# Tuning an antibody against a Hungatella isochorismatase family protein

A leucine, the very last residue of the target sequence, marks this binding site, close to a lysine-rich helix. The target is an isochorismatase family protein from Hungatella, possibly just one domain of it, and the binder is an antibody Fv. All structures and binding outcomes here come from a model, not from measurement.

Target: MIRRICCAFSDPGLLELLHQHSVTEIEIIGTDGCCCVASSAVDACKSGFHVTLPCEFIGVRNMAKFKERKKKLAEDGITIL

Starting design: VH: QVQLQESGPGLVAPSQSLSITCTVSGFSLRHDIVNWVRQPPGKGLEWLGMILSERYIRYNSALKSRLSISKDNSKSQVFLKMNSLHTDDTARYYCARGDDKGLGYWGQGTTVTVSS VL: DIVLTQSPASLSASVGETVTITCRASGNDIVNLAWYQQKQGKSPQLLVYYYDDLADGVPSRFSGSGSGTQYSLKINSLQPDDFGSYYCQHTSGPYTFGGGTKLEIK

Computed backbone of the complex, before any changes:
Amino acid sequence: MIRRICCAFSDPGLLELLHQHSVTEIEIIGTDGCCCVASSAVDACKSGFHVTLPCEFIGVRNMAKFKERKKKLAEDGITIL
Amino acid sequence: QVQLQESGPGLVAPSQSLSITCTVSGFSLRHDIVNWVRQPPGKGLEWLGMILSERYIRYNSALKSRLSISKDNSKSQVFLKMNSLHTDDTARYYCARGDDKGLGYWGQGTTVTVSS
Amino acid sequence: DIVLTQSPASLSASVGETVTITCRASGNDIVNLAWYQQKQGKSPQLLVYYYDDLADGVPSRFSGSGSGTQYSLKINSLQPDDFGSYYCQHTSGPYTFGGGTKLEIK
């Protein structure tokens, strides 16, 4: 099952709740791609979810930093669109 | 070794539907993205759409009402369907693997001619 | 939707010259821009991603640059194999291609 979540929520209980509902894949959106979005993506990936980041729905203040951050996120197995 | 190959009908009449199959090897479709791109003779490239999963499909907004993209992971195939064909839909049709970096792997394309 | 305007539409140059092709985006803050080369009768090949990163195997005489809405592909010391068509593409929805630039031998 796939769910879209907004990265503004860093509640550790959310990932557990998603597991309890048999969610295996997460799409993360929001602002900022280098901060909240990136950390939420890493946390979800470490928790066993397959993570997708749709750049179209992700806001960033620094695009050059974001492209470098995306390279590292992709190395962790995160799908970036 | 990543490979993609398109297979299509060649010649199709106007108002009919186009169906093209992209067969892939060297990677799994489960978490990889396949795009469709076309090129009319002597003209530029036009992105048609992409598929990641059954619930994650994007289309060119100008063509969305006529396009359908699907896939079969077990057969390593991606499908493009386009309805209500016009002669303007005559083009070489490509499938390509890629993500937000762009389309790194392309098929050789298949030519579709829409003509009476 | 986003519109990518490439210029020039066509360009003639000699082997050994340096050329620059541009891509202007309608809108702001585009970073996900790719460049492709297409030789006649062949499939396109990715040259540059994220506006200035070279794809694997691409010679260093190719370089990308840009910011905001203005992007460029520069080809130093043109080789015979460089003649063909060049396209830019926005690669993070919408995935629009530019209109292309045909680079011809003078």

Numbering runs sequentially along each chain. Initially, the heavy chain gathers around the target's terminal strand at I80 and L81, while the light chain faces its helical K67, K70 and K71. Each step alters the template, meaning the best design so far.

## Step 1: What does heavy-chain M50D do?

M50, in CDR-H2, rests against target L81.

Prediction: The variant is expected to be a weaker binder. No reliable pose emerges, plausibly because a short, charged aspartate is a poor partner for leucine. The template stays.

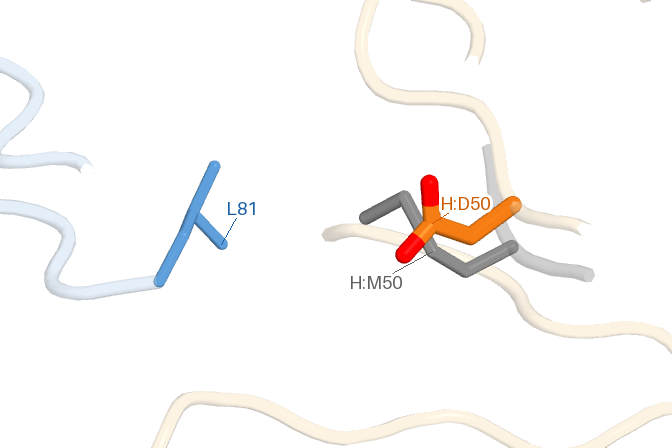
Heavy-chain M50D beside target L81, with the old side chain gray, the new one orange and target residues blue. The close-ups each come from a single predicted structure, whose polar contacts are dashed; some don't hold up in repeat predictions, and the text doesn't count them.

## Step 2: How do heavy-chain D100H and light-chain V31E fare?

D100, in CDR-H3, forms a salt bridge with target K70, shares a backbone hydrogen bond with I80, and packs against I80 and L81. V31, in CDR-L1, touches target M63.

Prediction: The pair underperforms badly in silico and is dropped. The complex is too uncertain to read; losing the salt bridge or putting a charge beside methionine could be responsible.

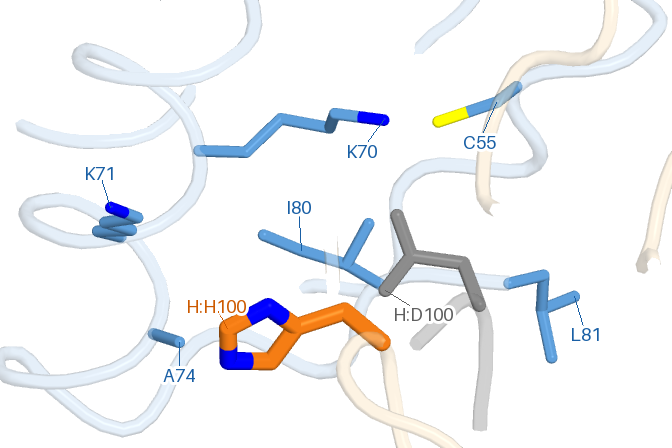
Heavy-chain D100H with target K70, K71, A74, I80 and L81.

## Step 3: What about heavy-chain D100H with light-chain Y51P?

The same aspartate is replaced, now along with the CDR-L2 tyrosine lying against target K67.

Prediction: These substitutions are predicted to impair binding severely, so neither is kept. There is no dependable pose. Proline removes an aromatic ring and may distort the loop, though its effect cannot be separated from the histidine's.

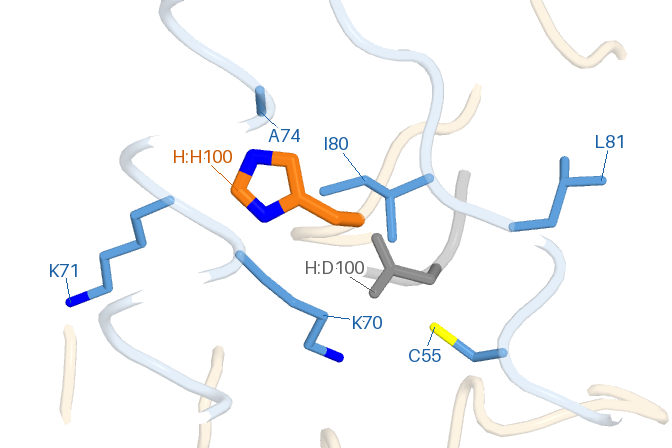
Heavy-chain D100H amid target K70, K71, A74, I80 and L81.

## Step 4: What happens with light-chain D52W?

D52, in CDR-L2, makes a salt bridge with target K67.

Prediction: A much weaker binder is expected, and D52 stays. The model cannot place the variant with confidence. Bulky, neutral tryptophan cannot reproduce the charge pair, which suggests that K67 favors an acid here.

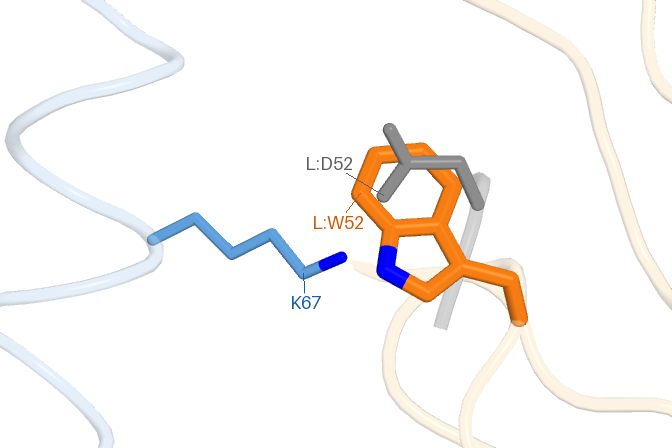
Light-chain D52W next to target K67.

## Step 5: How do heavy-chain D32K and D100H behave together?

D32, in CDR-H1, has no steady target contact, while D100 holds target K70, I80 and L81.

Prediction: This combination outperforms the template in silico and replaces it. H100 gives up the salt bridge and backbone hydrogen bond, instead packing against target K71, A74 and I80. K32 makes no lasting contact. Heavy-chain H31 gains a hydrogen bond to target E25 and heavy-chain L52 gains packing on L81, while light-chain Y51 leaves K67.

The histidine ring may suit this junction of helix and strand. However, it also appears in steps 2 and 3, so its partners evidently matter, and neither substitution can take sole credit.

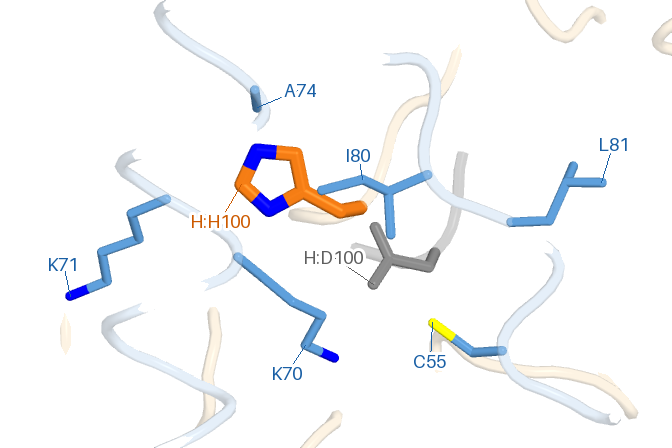
Heavy-chain D100H among target K70, K71, A74, I80 and L81.

## Step 6: What follows from heavy-chain R30Q and L52W plus light-chain N32S?

R30 grazes target E25, L52 packs against T79 and L81, and N32 hydrogen-bonds to K70.

Prediction: The trio is predicted to impair binding sharply and is discarded. No convincing pose forms. Tryptophan might crowd the terminal strand, or serine might fall short of K70.

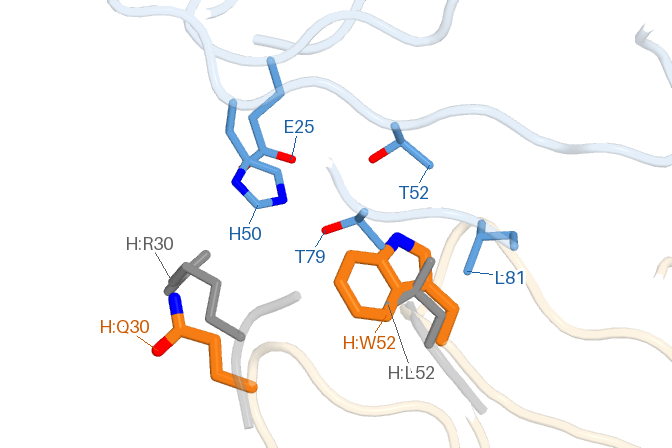
Heavy-chain L52W and R30Q with target E25, H50, T79 and L81.

## Step 7: What do heavy-chain R55V and light-chain V31A and D52Y do?

R55 brushes target I2, V31 lies against M63 and K67, and D52 pairs with K67.

Prediction: In silico, the variant underperforms by a wide margin, leaving the template unchanged. Its pose is unresolved. Step 4 makes the lost aspartate a likely culprit, and alanine also offers less packing surface.

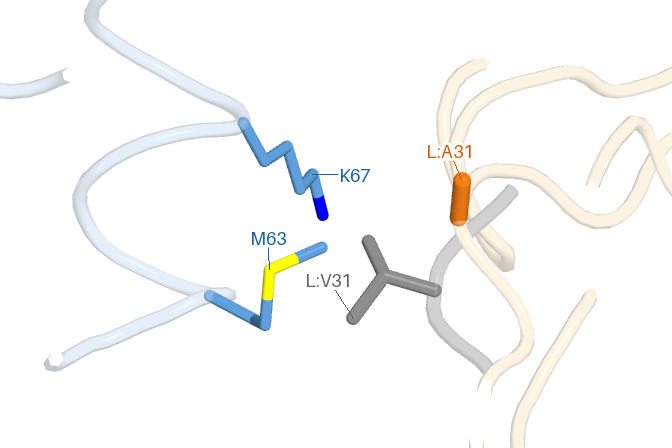
Light-chain V31A, overlaid on the template's pose, with target M63 and K67.

## Step 8: How do heavy-chain L52V and light-chain V31W and P94I fare?

L52 contacts target T79 and L81, and V31 contacts M63 and K67. P94, in CDR-L3, has no steady partner.

Prediction: The result is expected to be a stronger binder and becomes the template. V52 retains only L81, W31 retains only M63, and I94 makes no stable contact. Light-chain Y51 returns to target K67, while heavy-chain Y56 loses P54. Compact valine may fit the strand and tryptophan may suit methionine, but the contacts do not clearly explain the gain.

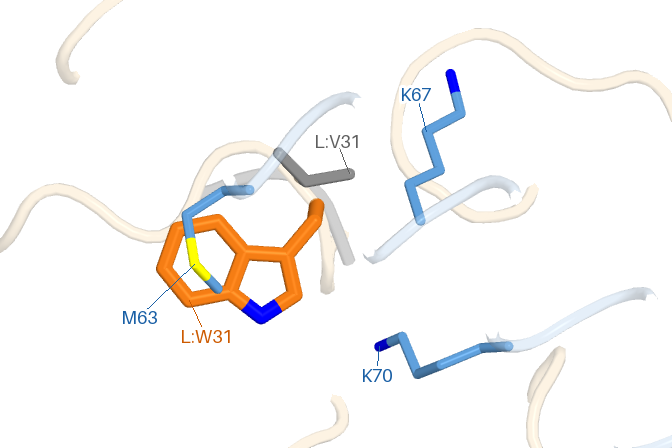
Light-chain V31W near target M63, K67 and K70.

## Step 9: What about light-chain Y49W, Y51R and D53S?

Framework Y49 skims target K71, and Y51 packs against K67. D53 forms salt bridges with both lysines, although it sits near the like-charged E68.

Prediction: A far weaker binder is expected, and all three are dropped. No trustworthy pose is found. Removing an acid and adding arginine probably makes the loop a poor electrostatic match for the lysines.

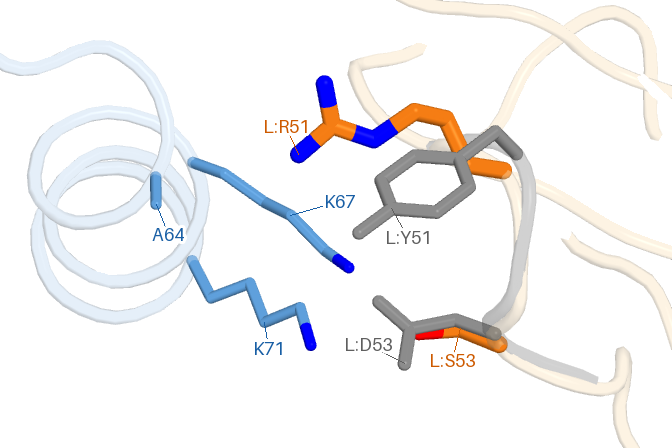
Light-chain D53S and Y51R, overlaid on the template's pose, with target A64, K67 and K71.

## Step 10: What happens with heavy-chain R55Y and Y56R?

In CDR-H2, R55 rests on target I2, while Y56 now hydrogen-bonds to E56 and packs against L81.

Prediction: The swap underperforms in silico and is not adopted. Y55 finds no steady partner. R56 keeps L81 and forms a salt bridge with target E27, but approaches the positive R4. Heavy-chain H31 loses its packing on E25, and light-chain Y50 loses a backbone hydrogen bond to K67. Repulsion and lost contacts may outweigh the new bridge.

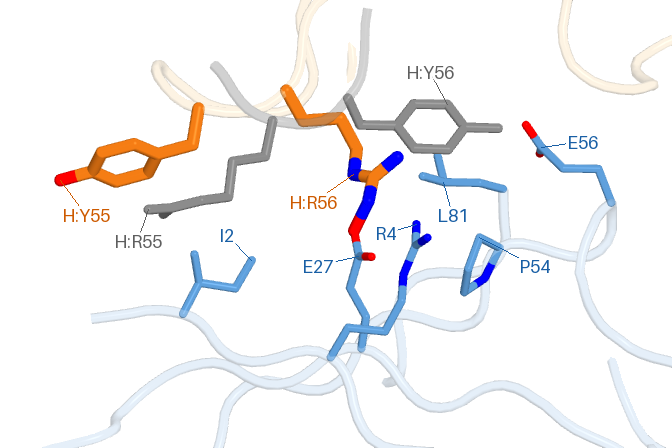
Heavy-chain Y56R and R55Y with target I2, R4, E27, E56 and L81.

## Step 11: What follows from heavy-chain H31L plus light-chain D52L and G93R?

H31 hydrogen-bonds to target E25 and packs against E25 and H50. D52 pairs with K67, and G93 lightly touches E56.

Prediction: Together they are predicted to impair binding greatly, so the template stands. The pose is unreliable. Neither leucine can supply the polar interaction it replaces, a likely cost.

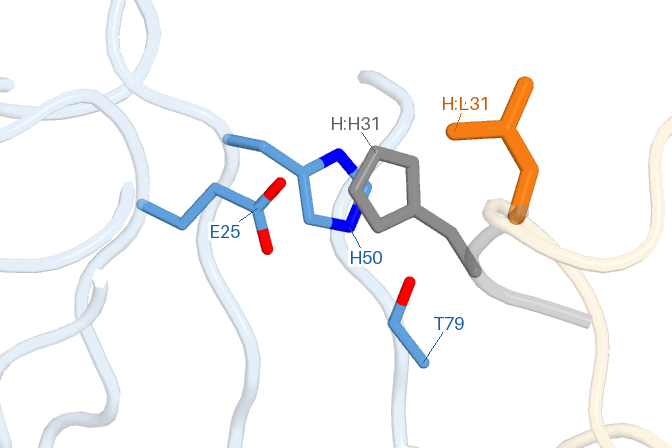
Heavy-chain H31L, overlaid on the template's pose, with target E25, H50 and T79.

## Step 12: How do heavy-chain R55S and light-chain D52I behave?

R55 leans on target I2, and D52 bridges to K67.

Prediction: This variant is expected to be a weaker binder and is set aside. S55 only grazes target E27, and I52 hardly reaches K67. Light-chain Y50 loses its backbone hydrogen bond to K67, and Y51 loses its packing there. The aspartate may therefore help hold its neighbors against the lysine, though R55S could also contribute.

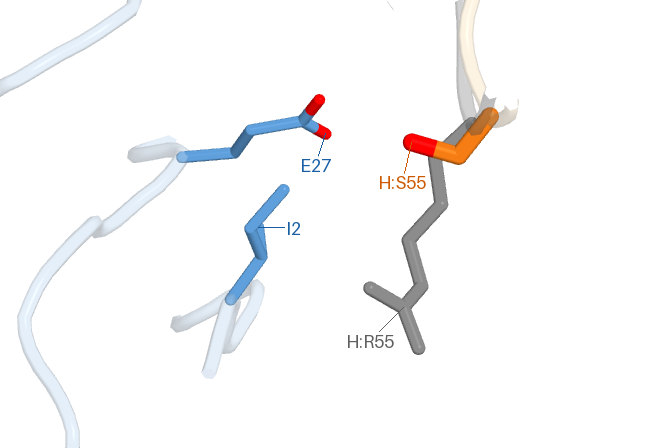
Heavy-chain R55S near target I2 and E27.

## Step 13: What does light-chain S92V do?

S92, in CDR-L3, has no consistent target contact.

Prediction: The substitution is predicted to improve binding and joins the template. V92 packs against target loop residues C55 and E56. As the only change, it earns the credit, probably by adding a branched, nonpolar surface where serine offered little.

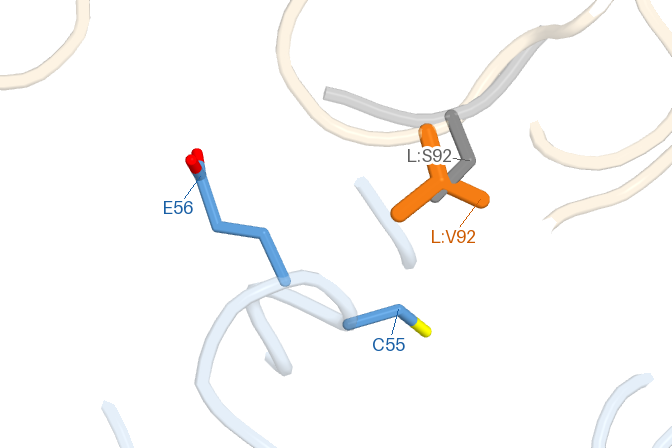
Light-chain S92V beside target C55 and E56.

## Step 14: What about light-chain N32D, Y49F and Y50R?

N32 hydrogen-bonds to target K70, and Y49 brushes K71. Y50 packs against K67, K70 and K71, with a backbone hydrogen bond to K67.

Prediction: The set underperforms heavily in silico and is rejected. D32 forms a salt bridge with K70, but F49 has no steady contact and R50 keeps only packing on K67. Heavy-chain H100 loses K71, while light-chain D53 no longer sits near E68. Replacing an aromatic platform with a positive charge among lysines probably costs more than the bridge returns.

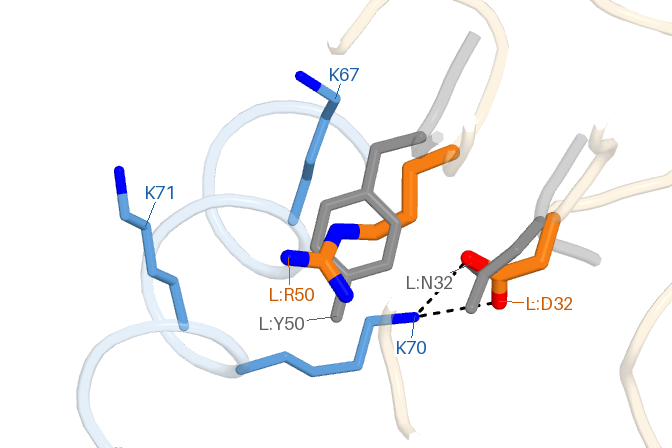
Light-chain Y50R and N32D with target K67, K70 and K71.

## Step 15: What happens with heavy-chain R30T?

In this template, R30 of CDR-H1 has no steady target contact.

Prediction: Binding is predicted to stay about the same, and R30 is retained. T30 finds no partner either, consistent with a position outside the interface.

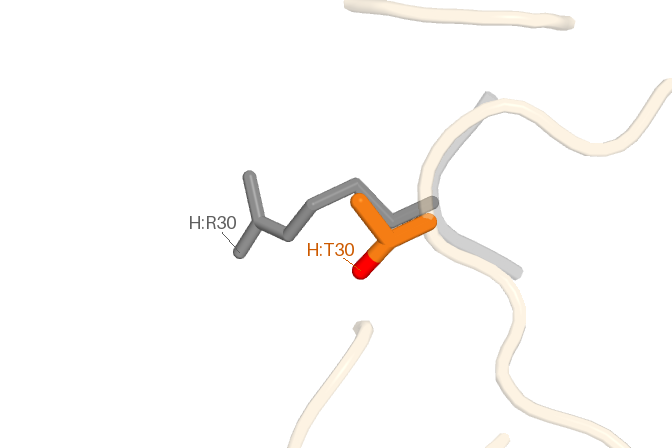
Heavy-chain R30T, with no target residue close enough to draw.

## The final design

The best design comes from step 13 and carries heavy-chain D32K, L52V and D100H with light-chain V31W, S92V and P94I. It is expected to be a much stronger binder than the start, though its modelled interface is only moderately confident.

Final design: VH: QVQLQESGPGLVAPSQSLSITCTVSGFSLRHKIVNWVRQPPGKGLEWLGMIVSERYIRYNSALKSRLSISKDNSKSQVFLKMNSLHTDDTARYYCARGDHKGLGYWGQGTTVTVSS VL: DIVLTQSPASLSASVGETVTITCRASGNDIWNLAWYQQKQGKSPQLLVYYYDDLADGVPSRFSGSGSGTQYSLKINSLQPDDFGSYYCQHTVGIYTFGGGTKLEIK

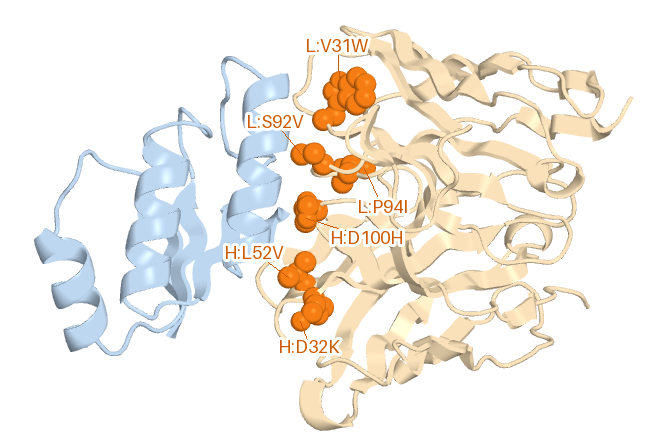
The final complex, with the target pale blue, the binder pale orange and side chains that differ from the start as orange spheres.

## What this target wants

Along the target's lysine helix, the predictions favor acids and aromatic rings. Light-chain D52 pairs with K67, D53 bridges K67 and K71, Y50 and Y51 lie against lysine side chains, and polar N32 hydrogen-bonds to K70. D52 has the clearest support, since every variant replacing it underperforms in silico.

Around target L81, they favor nonpolar packing from heavy-chain I33, V52 and Y56, with methionine preferred to aspartate at heavy-chain 50. Heavy-chain H100 spans target K71, A74 and I80, although it succeeds only alongside D32K. Heavy-chain H31 supplies a hydrogen bond to target E25, and heavy-chain Y56 and R58 make polar contacts with E56. A small hydrophobic side chain at light-chain 92 suits target C55 and E56.

The predictions argue against stripping acids from CDR-L2, placing arginine near the target's lysines or R4, and trading established aromatic contacts for a single new salt bridge.